Mutational analysis of a minibinder against a DUF2794 domain-containing protein

Target, DUF2794 domain-containing protein: MSIQDLSGAFNASQPQNAGKPGPVFFERKELELILRLYGQHVASGDWRDYAIDQLADAVAFNIFRRSNEAPLYRIEKRPSLARKQGAFAVFNQAGMILKRGRELGPVLAVLDKRRFDVL

Starting binder: DSAELIYIAQRFASIFAKFGGKASIKFKGDKVTFRFTNSDGKNIISFFINSENAKTVVLRVEARFEEEKDEIAKIAKKILEKLLKELQ

This is the structural model for those sequences.
């Protein structure tokens, strides 16, 4: 990638209105849900850092205990799966899916610290 | 607040994702670090955004080639300023 390529991308870039497939975002309301959950665990000291990975077809919120290690959890939005198993998923550190679904709230509940389950 | 800053950071990063690479945005306290890695996995462009009191953003540009650093910083600043105006 060159400076000329970056300049071209900037000049051609339009938010939402370019008329072509755009990158994937967490919407503001989705971020509010994620950050509320994150805040519950930061207060206890369990989660210390986070990062967002922007891919061509997905966006992920990565949660770390230490930023130099693999993420403890990964919250992913992948719209190509919206009509199948659902666009939202949570993965554990081993990369295994803990929950997938069509709505973010229920998917995040797998990580809810205050939740209790009757099994 | 934090959700607005993260939303802006995502849109900022999306400009780089069009080149088939991976953009990573790390948040630690009031510091936001942006890193773009091209498709071969090499880190070509890194930006640091410091958000002091949520009203001030400081860009630091780390480029692989020093001669490109200032030009990349100018482009990144214009993009970020445009995105911040959309919040107001």
């Amino acid at each position: 990638m060159s400076i000329q390529d970056l300049s071209g991308a900037f000049n051609a870039s339009q938010p939402q209105n370019a008329g072509k497939p755009g990158p994937v975002f967490f919407e503001r309301k989705e971020l509010e849900l994620i950050l509320r959950l994150y805040g519950q665990h930061v207060a206890s000291g369990d989660w210390r850092d986070y990062a967002i990975d922007q891919l061509a077809d997905a966006v992920a919120f990565n949660i770390f205990r230490r930023s130099n290690e693999a993420p403890l959890y990964r919250i992913e939005k992948r719209p190509s799966l919206a009509r199948k198993q659902g666009a939202f998923a949570v993965f554990n550190q081993a990369g295994m899916i803990l929950k997938r679904g069509r709505e973010l709230g229920p998917v995040l509940a797998v990580l809810d610290k205050r939740r209790f389950d009757v099994l | 607040d934090s959700a607005e800053l993260i939303y802006i950071a995502q849109r900022f990063a999306s400009i780089f994702a069009k080149f088939g690479g991976k953009a990573s945005i790390k948040f630690k306290g009031d510091k936001v670090t942006f890193r773009f890695t091209n498709s071969d996995g090499k880190n070509i462009i890194s930006f640091f955004i410091n958000s002091e009191n949520a009203k001030t953003v400081v860009l630091r540009v780390e480029a692989r080639f020093e001669e490109e650093k200032d030009e990349i910083a100018k482009i990144a600043k214009k993009i970020l300023e445009k995105l911040l105006k959309e919040l107001q």

All structures and binding outcomes described here are predictions from modelled interfaces, not measurements.

The first design, p.Gln10Arg + p.Ile25Leu, altered two binder contacts. Gln10 had rested against target Phe25, Phe26 and Ile52 and hydrogen-bonded to the Phe26 backbone, while Ile25 had paired its backbone with target Ile52. Predicted binding was far weaker than for the starting binder, which remained the incumbent. No reliable pose emerged, and either mutation could have been responsible.

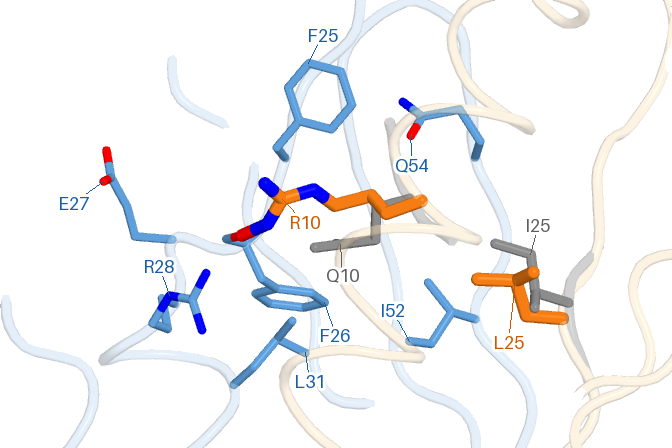
p.Gln10Arg + p.Ile25Leu near target Phe25, Phe26 and Ile52, with old side chains gray, new ones orange and target residues blue. These views use one predicted model apiece and draw its polar contacts as dashes; some don't hold up in repeat predictions, and the text doesn't count them.

Next, p.Gln10Leu alone replaced the same first-helix glutamine. It ranked far lower and could not be placed reliably on the target. Leucine is similar in size but has no side-chain amide, suggesting that the hydrogen bond to target Phe26 mattered even in these hydrophobic surroundings.

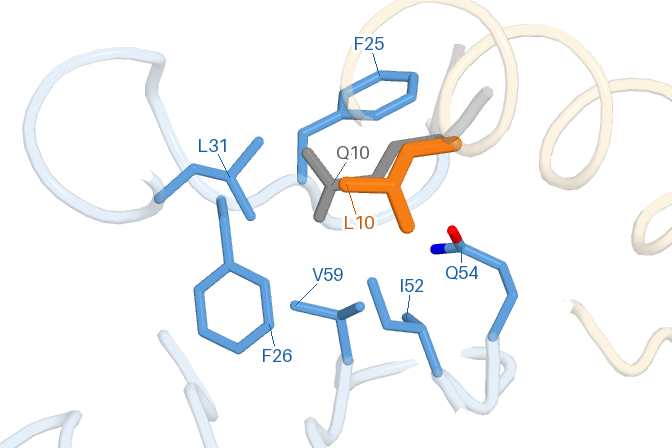
p.Gln10Leu near target Phe25, Phe26 and Ile52.

In p.Ala3Leu + p.Ser14Pro, the binder's alanine had grazed target Leu31, Glu32 and Leu35, and its serine had met Pro23 and Phe25. The design underperformed in silico. Leu3 engaged Glu32 and Leu35 and Pro14 kept the serine's partners, but binder Arg11 lost Phe25 and binder Phe27 lost Ile52. Proline, which cannot donate a backbone hydrogen bond, may have distorted the helix.

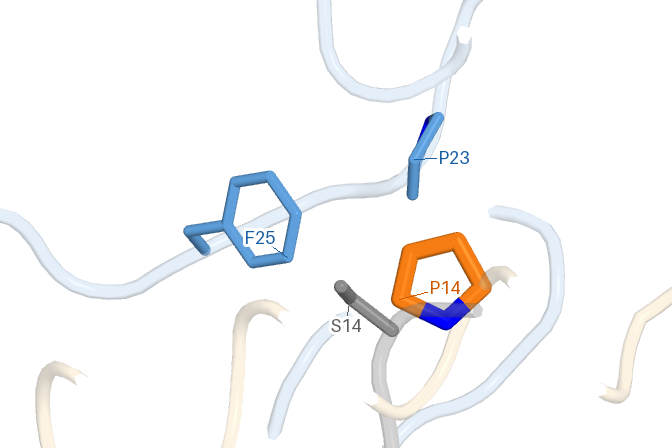
p.Ser14Pro near target Pro23 and Phe25, with the old binder laid onto the new pose.

The design p.Phe16Val + p.Phe27Tyr changed two binder phenylalanines. Phe16 had contacted target Leu6, and Phe27, in the first strand, had lain against target Tyr50 and Ile52 while pairing with the Tyr50 backbone. The combination was predicted to be severely damaging. No dependable complex was modelled, possibly because valine removed hydrophobic bulk or tyrosine brought a hydroxyl into a nonpolar site.

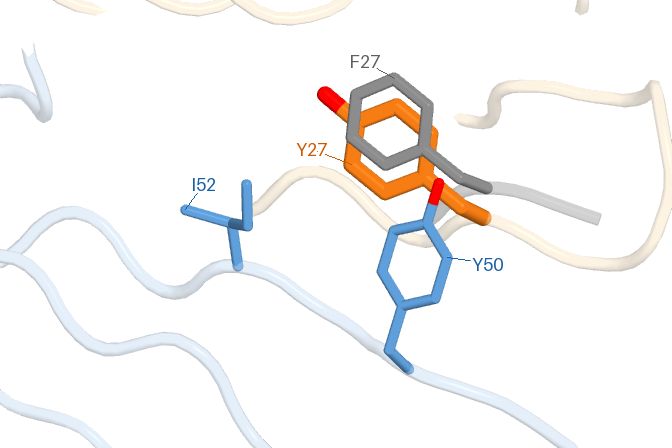
p.Phe27Tyr near target Tyr50 and Ile52.

Before p.Arg11Gln + p.Ile44Ala, binder Arg11 had leaned on target Phe25 and binder Ile44 had only brushed Met1. These mutations were predicted to be tolerated, and the incumbent stood. Gln11 preserved the contact while Ala44 made no consistent one, so the arginine's charge appeared dispensable.

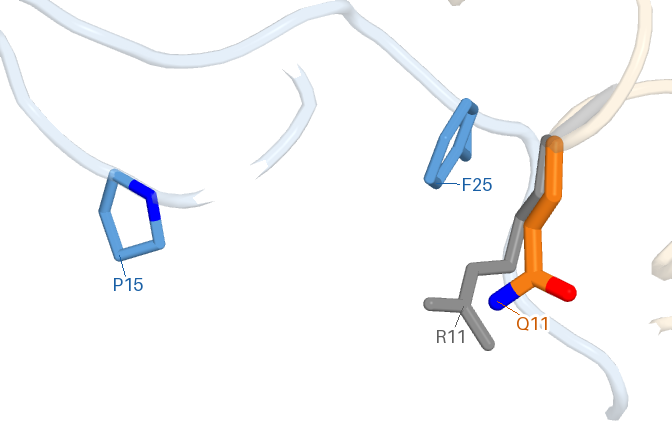
p.Arg11Gln near target Pro15 and Phe25.

With p.Ser2Tyr + p.Lys28Asn, the binder gave up a serine marginally touching target Leu35 and a lysine lying against Asp49. Predicted binding was weaker. Tyr2 engaged Leu35 no better, and Asn28 lost Asp49, plausibly because a short, neutral side chain suits that carboxylate less well than lysine.

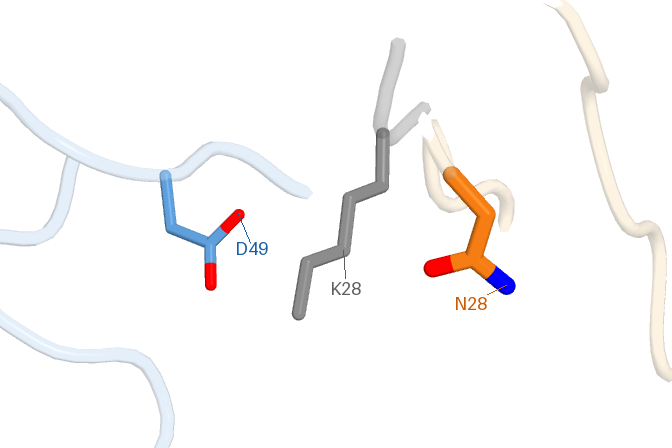
p.Lys28Asn near target Asp49.

The pair p.Ala3His + p.Gln10Lys revisited the alanine near target Leu31, Glu32 and Leu35 and the glutamine bonded to target Phe26. It ranked far below the incumbent, without a credible pose. Histidine may have contributed, but arginine, leucine and lysine at position 10 had now all accompanied large losses, consistent with a need for the neutral amide.

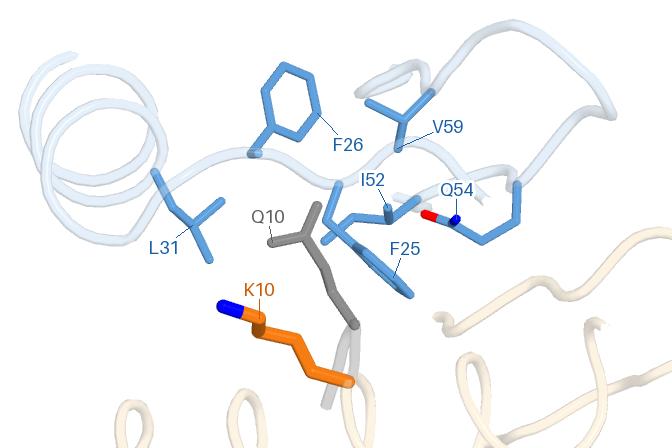
p.Gln10Lys near target Phe25, Phe26 and Ile52.

In p.Phe27Tyr + p.Lys82Asn, the phenylalanine against target Tyr50 and Ile52 was changed alongside a second-helix lysine with no regular target contact. Predicted binding was much weaker, and the binder's placement was uncertain. Tyr27 had now shared in two such results, making its hydroxyl the likelier cause, although it was never tested alone.

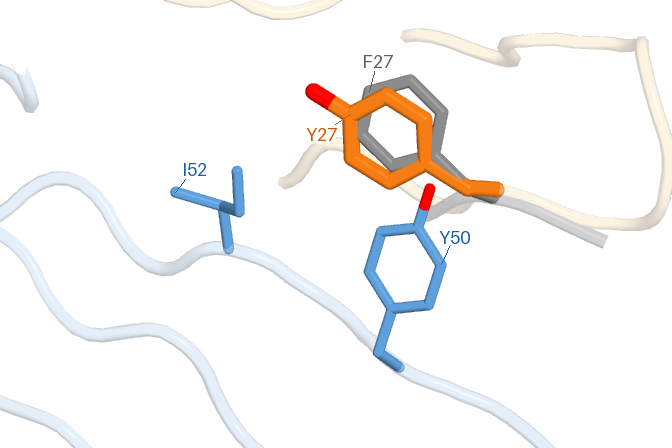
p.Phe27Tyr near target Tyr50 and Ile52.

The design p.Ala3Leu + p.Tyr7Trp enlarged the alanine skirting target Leu31, Glu32 and Leu35 and the tyrosine contacting target Glu27, Arg28 and Leu31. It outperformed the starting binder in silico and became the incumbent. Leu3 engaged all three of its neighbours, while Trp7 retained Glu27 and Arg28. Together the larger side chains probably covered the target helix better. The result also pointed to proline as the liability in the earlier Leu3 design.

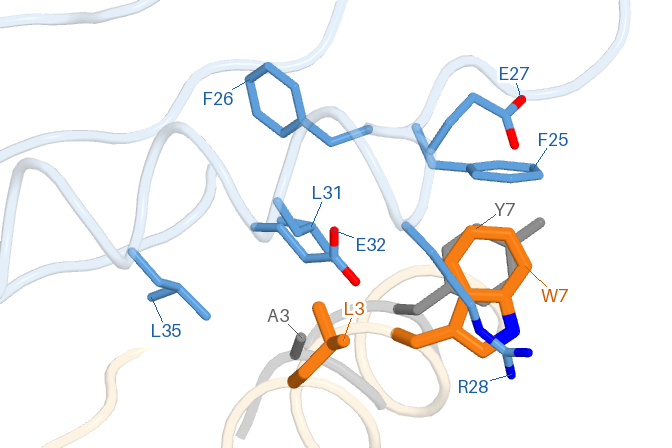
p.Ala3Leu + p.Tyr7Trp near target Glu27, Arg28, Leu31, Glu32 and Leu35.

On this background, p.Ala13Leu + p.Lys78Glu replaced an alanine just reaching target Gln54 and a lysine without a persistent partner. The ranking was essentially unchanged, and neither mutation was kept. Leu13 met target Ile52 and Gln54, but the pose shifted, binder Leu3 lost Leu31 and binder Gln10 lost Ile52. Gains and losses may have cancelled.

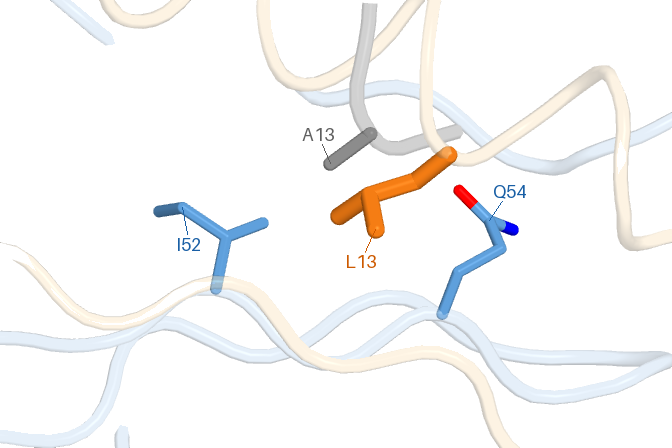
p.Ala13Leu near target Ile52 and Gln54, with the old binder laid onto the new pose.

The mutations p.Ala23Gly + p.Glu68Asp shortened a strand alanine, paired through its backbone with target Gln54, and a glutamate at the fringe of target Ile3. The design ranked far lower. Gly23 kept the hydrogen bond and Asp68 settled against Ile3, so contacts did not explain the loss. Glycine's flexibility may have destabilised the strand.

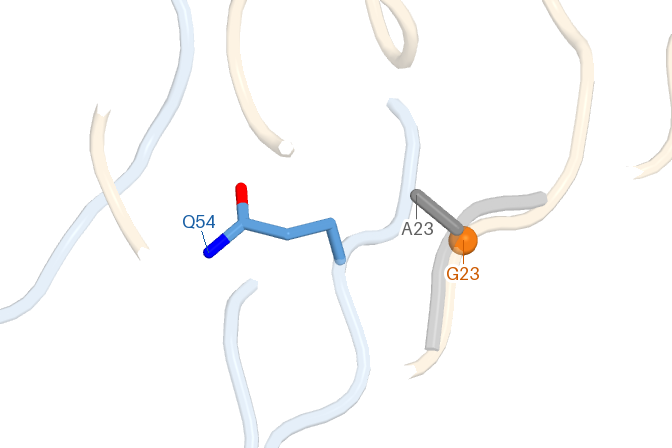
p.Ala23Gly near target Gln54.

The single mutation p.Ile45Tyr changed a third-strand residue with no stable target contact. It was predicted to be advantageous and was carried forward. Tyr45 reached target Met1, presumably because its longer, aromatic side chain could bridge the gap. The gain came despite lost contacts elsewhere, including the backbone bond between binder Phe27 and target Tyr50.

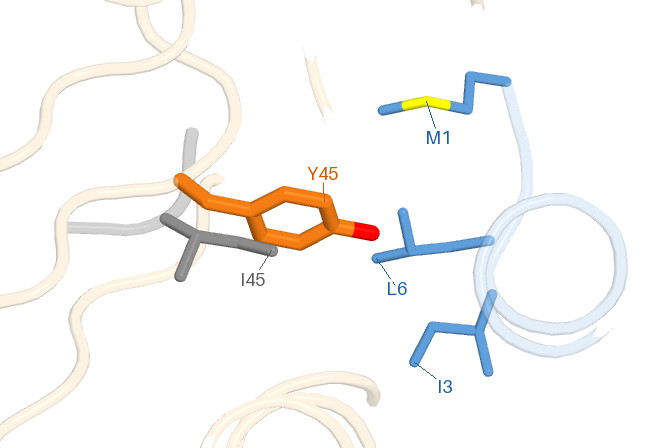
p.Ile45Tyr near target Met1, Ile3 and Leu6.

In p.Ser14Arg + p.Lys26Glu, the serine had contacted target Pro23 and Phe25 and formed a backbone hydrogen bond with Gln54, while the lysine had lain against target Ala51. Predicted binding was far weaker. Arg14 kept Pro23 and Phe25 but not that bond, Glu26 only skimmed Tyr50 and Ala51, and the pose moved. Arginine may have been too bulky, or glutamate repelled by target Asp49 and Asp53.

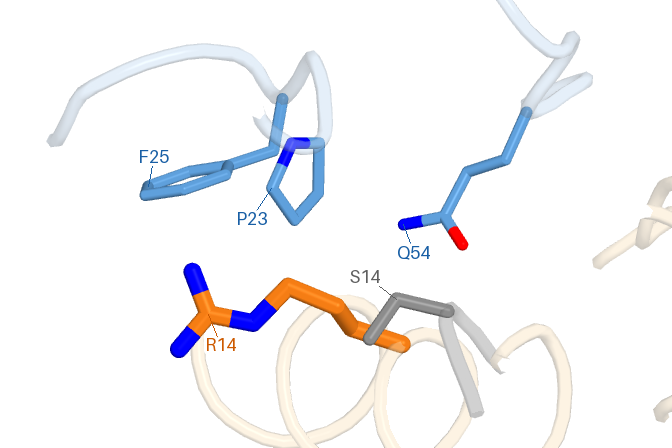
p.Ser14Arg near target Pro23, Phe25 and Gln54.

The mutation p.Leu80Ala truncated a second-helix leucine with no sustained target contact. It underperformed by a wide margin in silico. Ala80 likewise made no contact, and the interface gave no explanation. The leucine may have supported the binder's own hydrophobic core.

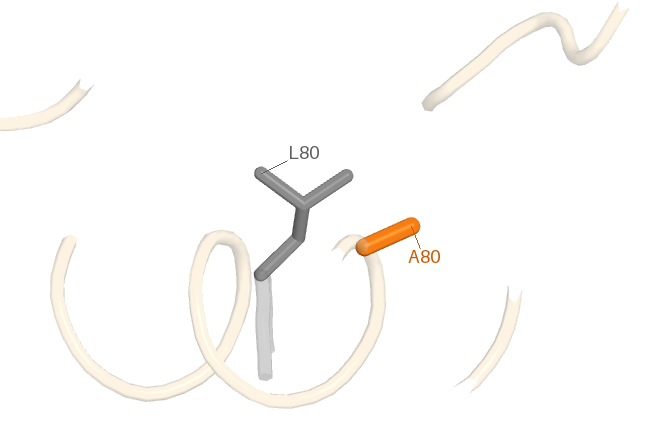
p.Leu80Ala, with no target residue close enough to be drawn.

The design p.Glu4Arg + p.Lys26Thr replaced a glutamate by then only loosely touching target Arg28, together with the lysine against target Ala51. It ranked about level with the incumbent and was not adopted. Arg4 stayed peripheral to Arg28, and Thr26 grazed Tyr50 and Ala51, suggesting that neither original charge was essential.

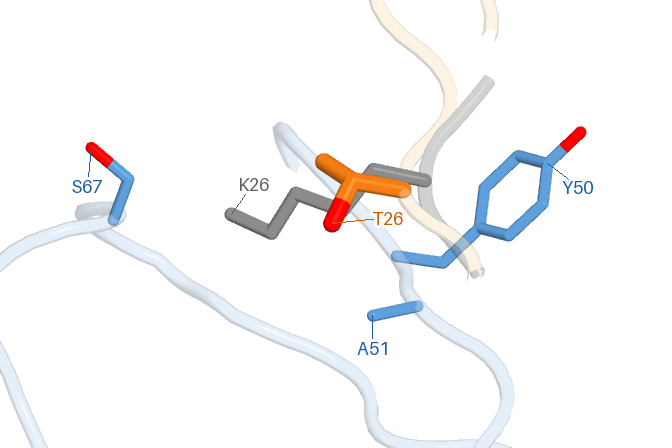
p.Lys26Thr near target Tyr50, Ala51 and Ser67.

With p.Ile15Ala + p.Lys26Asn, the binder exchanged an isoleucine resting on target Phe10 and, again, the lysine beside target Ala51. Predicted binding was stronger, and this design became the incumbent. Ala15 made no lasting contact and Asn26 scarcely reached Ala51. However, the pose shifted, binder Lys28 formed a salt bridge with target Asp49, binder Leu83 met target Phe10, and binder Gln10 gained a backbone hydrogen bond with target Gln54. The smaller side chains may have allowed a better fit, though their contributions could not be separated.

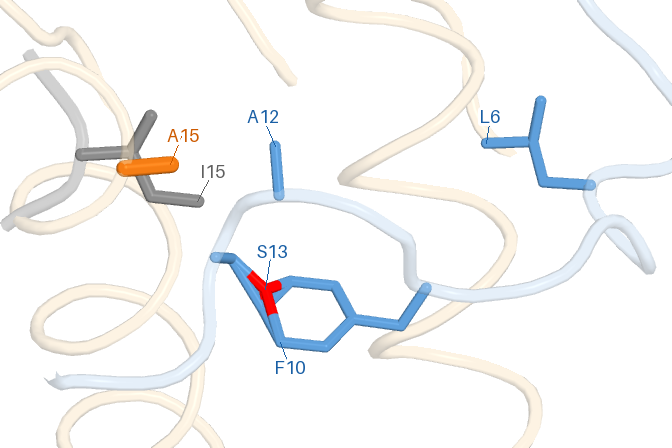
p.Ile15Ala near target Leu6, Phe10, Ala12 and Ser13.

The pair p.Lys55Phe + p.Lys85Glu replaced two binder lysines, in a loop and the second helix, neither in steady contact with the target. It was predicted to be strongly damaging. The new residues found no partners either, and binder Lys22 lost its salt bridge with target Asp53. Any effect was presumably indirect, through the binder's fold or overall charge.

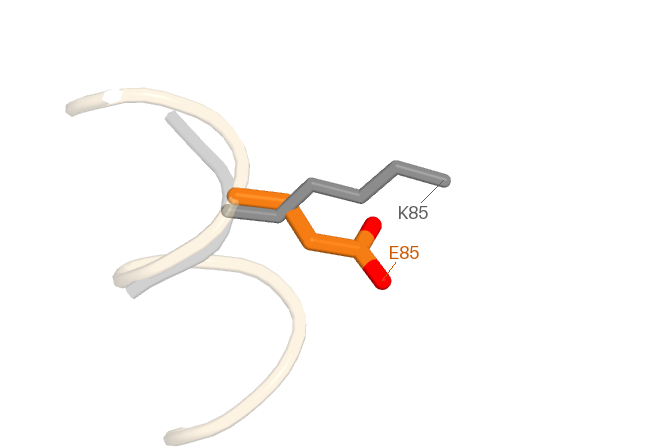
p.Lys85Glu, with the old binder laid onto the new pose and no target residue close enough to be drawn.

The best design carried p.Ala3Leu + p.Tyr7Trp + p.Ile15Ala + p.Lys26Asn + p.Ile45Tyr. It ranked far higher than the starting binder and had a confidently predicted interface.

Final binder: DSLELIWIAQRFASAFAKFGGKASINFKGDKVTFRFTNSDGKNIYSFFINSENAKTVVLRVEARFEEEKDEIAKIAKKILEKLLKELQ

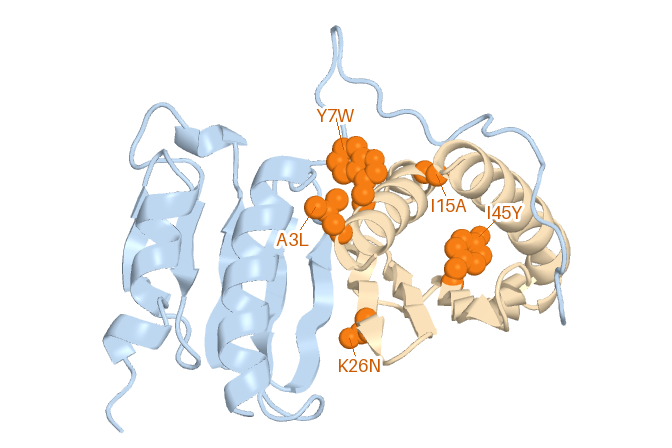
The whole final complex, with the target pale blue, the binder pale orange and side chains differing from the start as orange spheres.

Overall, the predictions favoured a binder whose first helix covered target Phe25 to Leu35, with large hydrophobic residues at positions 3 and 7, isoleucine at 6, a hydrogen-bonding glutamine at 10 and a small serine at 14. Its first strand paired with target Ile52 and Gln54 through Ile25 and Ala23, set Phe27 against target Tyr50 and Ile52, and offered Lys22 and Lys28 to target Asp53 and Asp49. Tyrosine was favoured at 45, as was alanine at 15 combined with asparagine at 26, while binder Ile79, Lys82 and Leu83 covered target Phe10. The clearest changes to avoid were replacing Gln10 and truncating Leu80. On evidence from paired mutations, the predictions also disfavoured tyrosine at 27, proline or arginine at 14, glycine at 23, and the loss of Lys28 or of Lys55 and Lys85 together.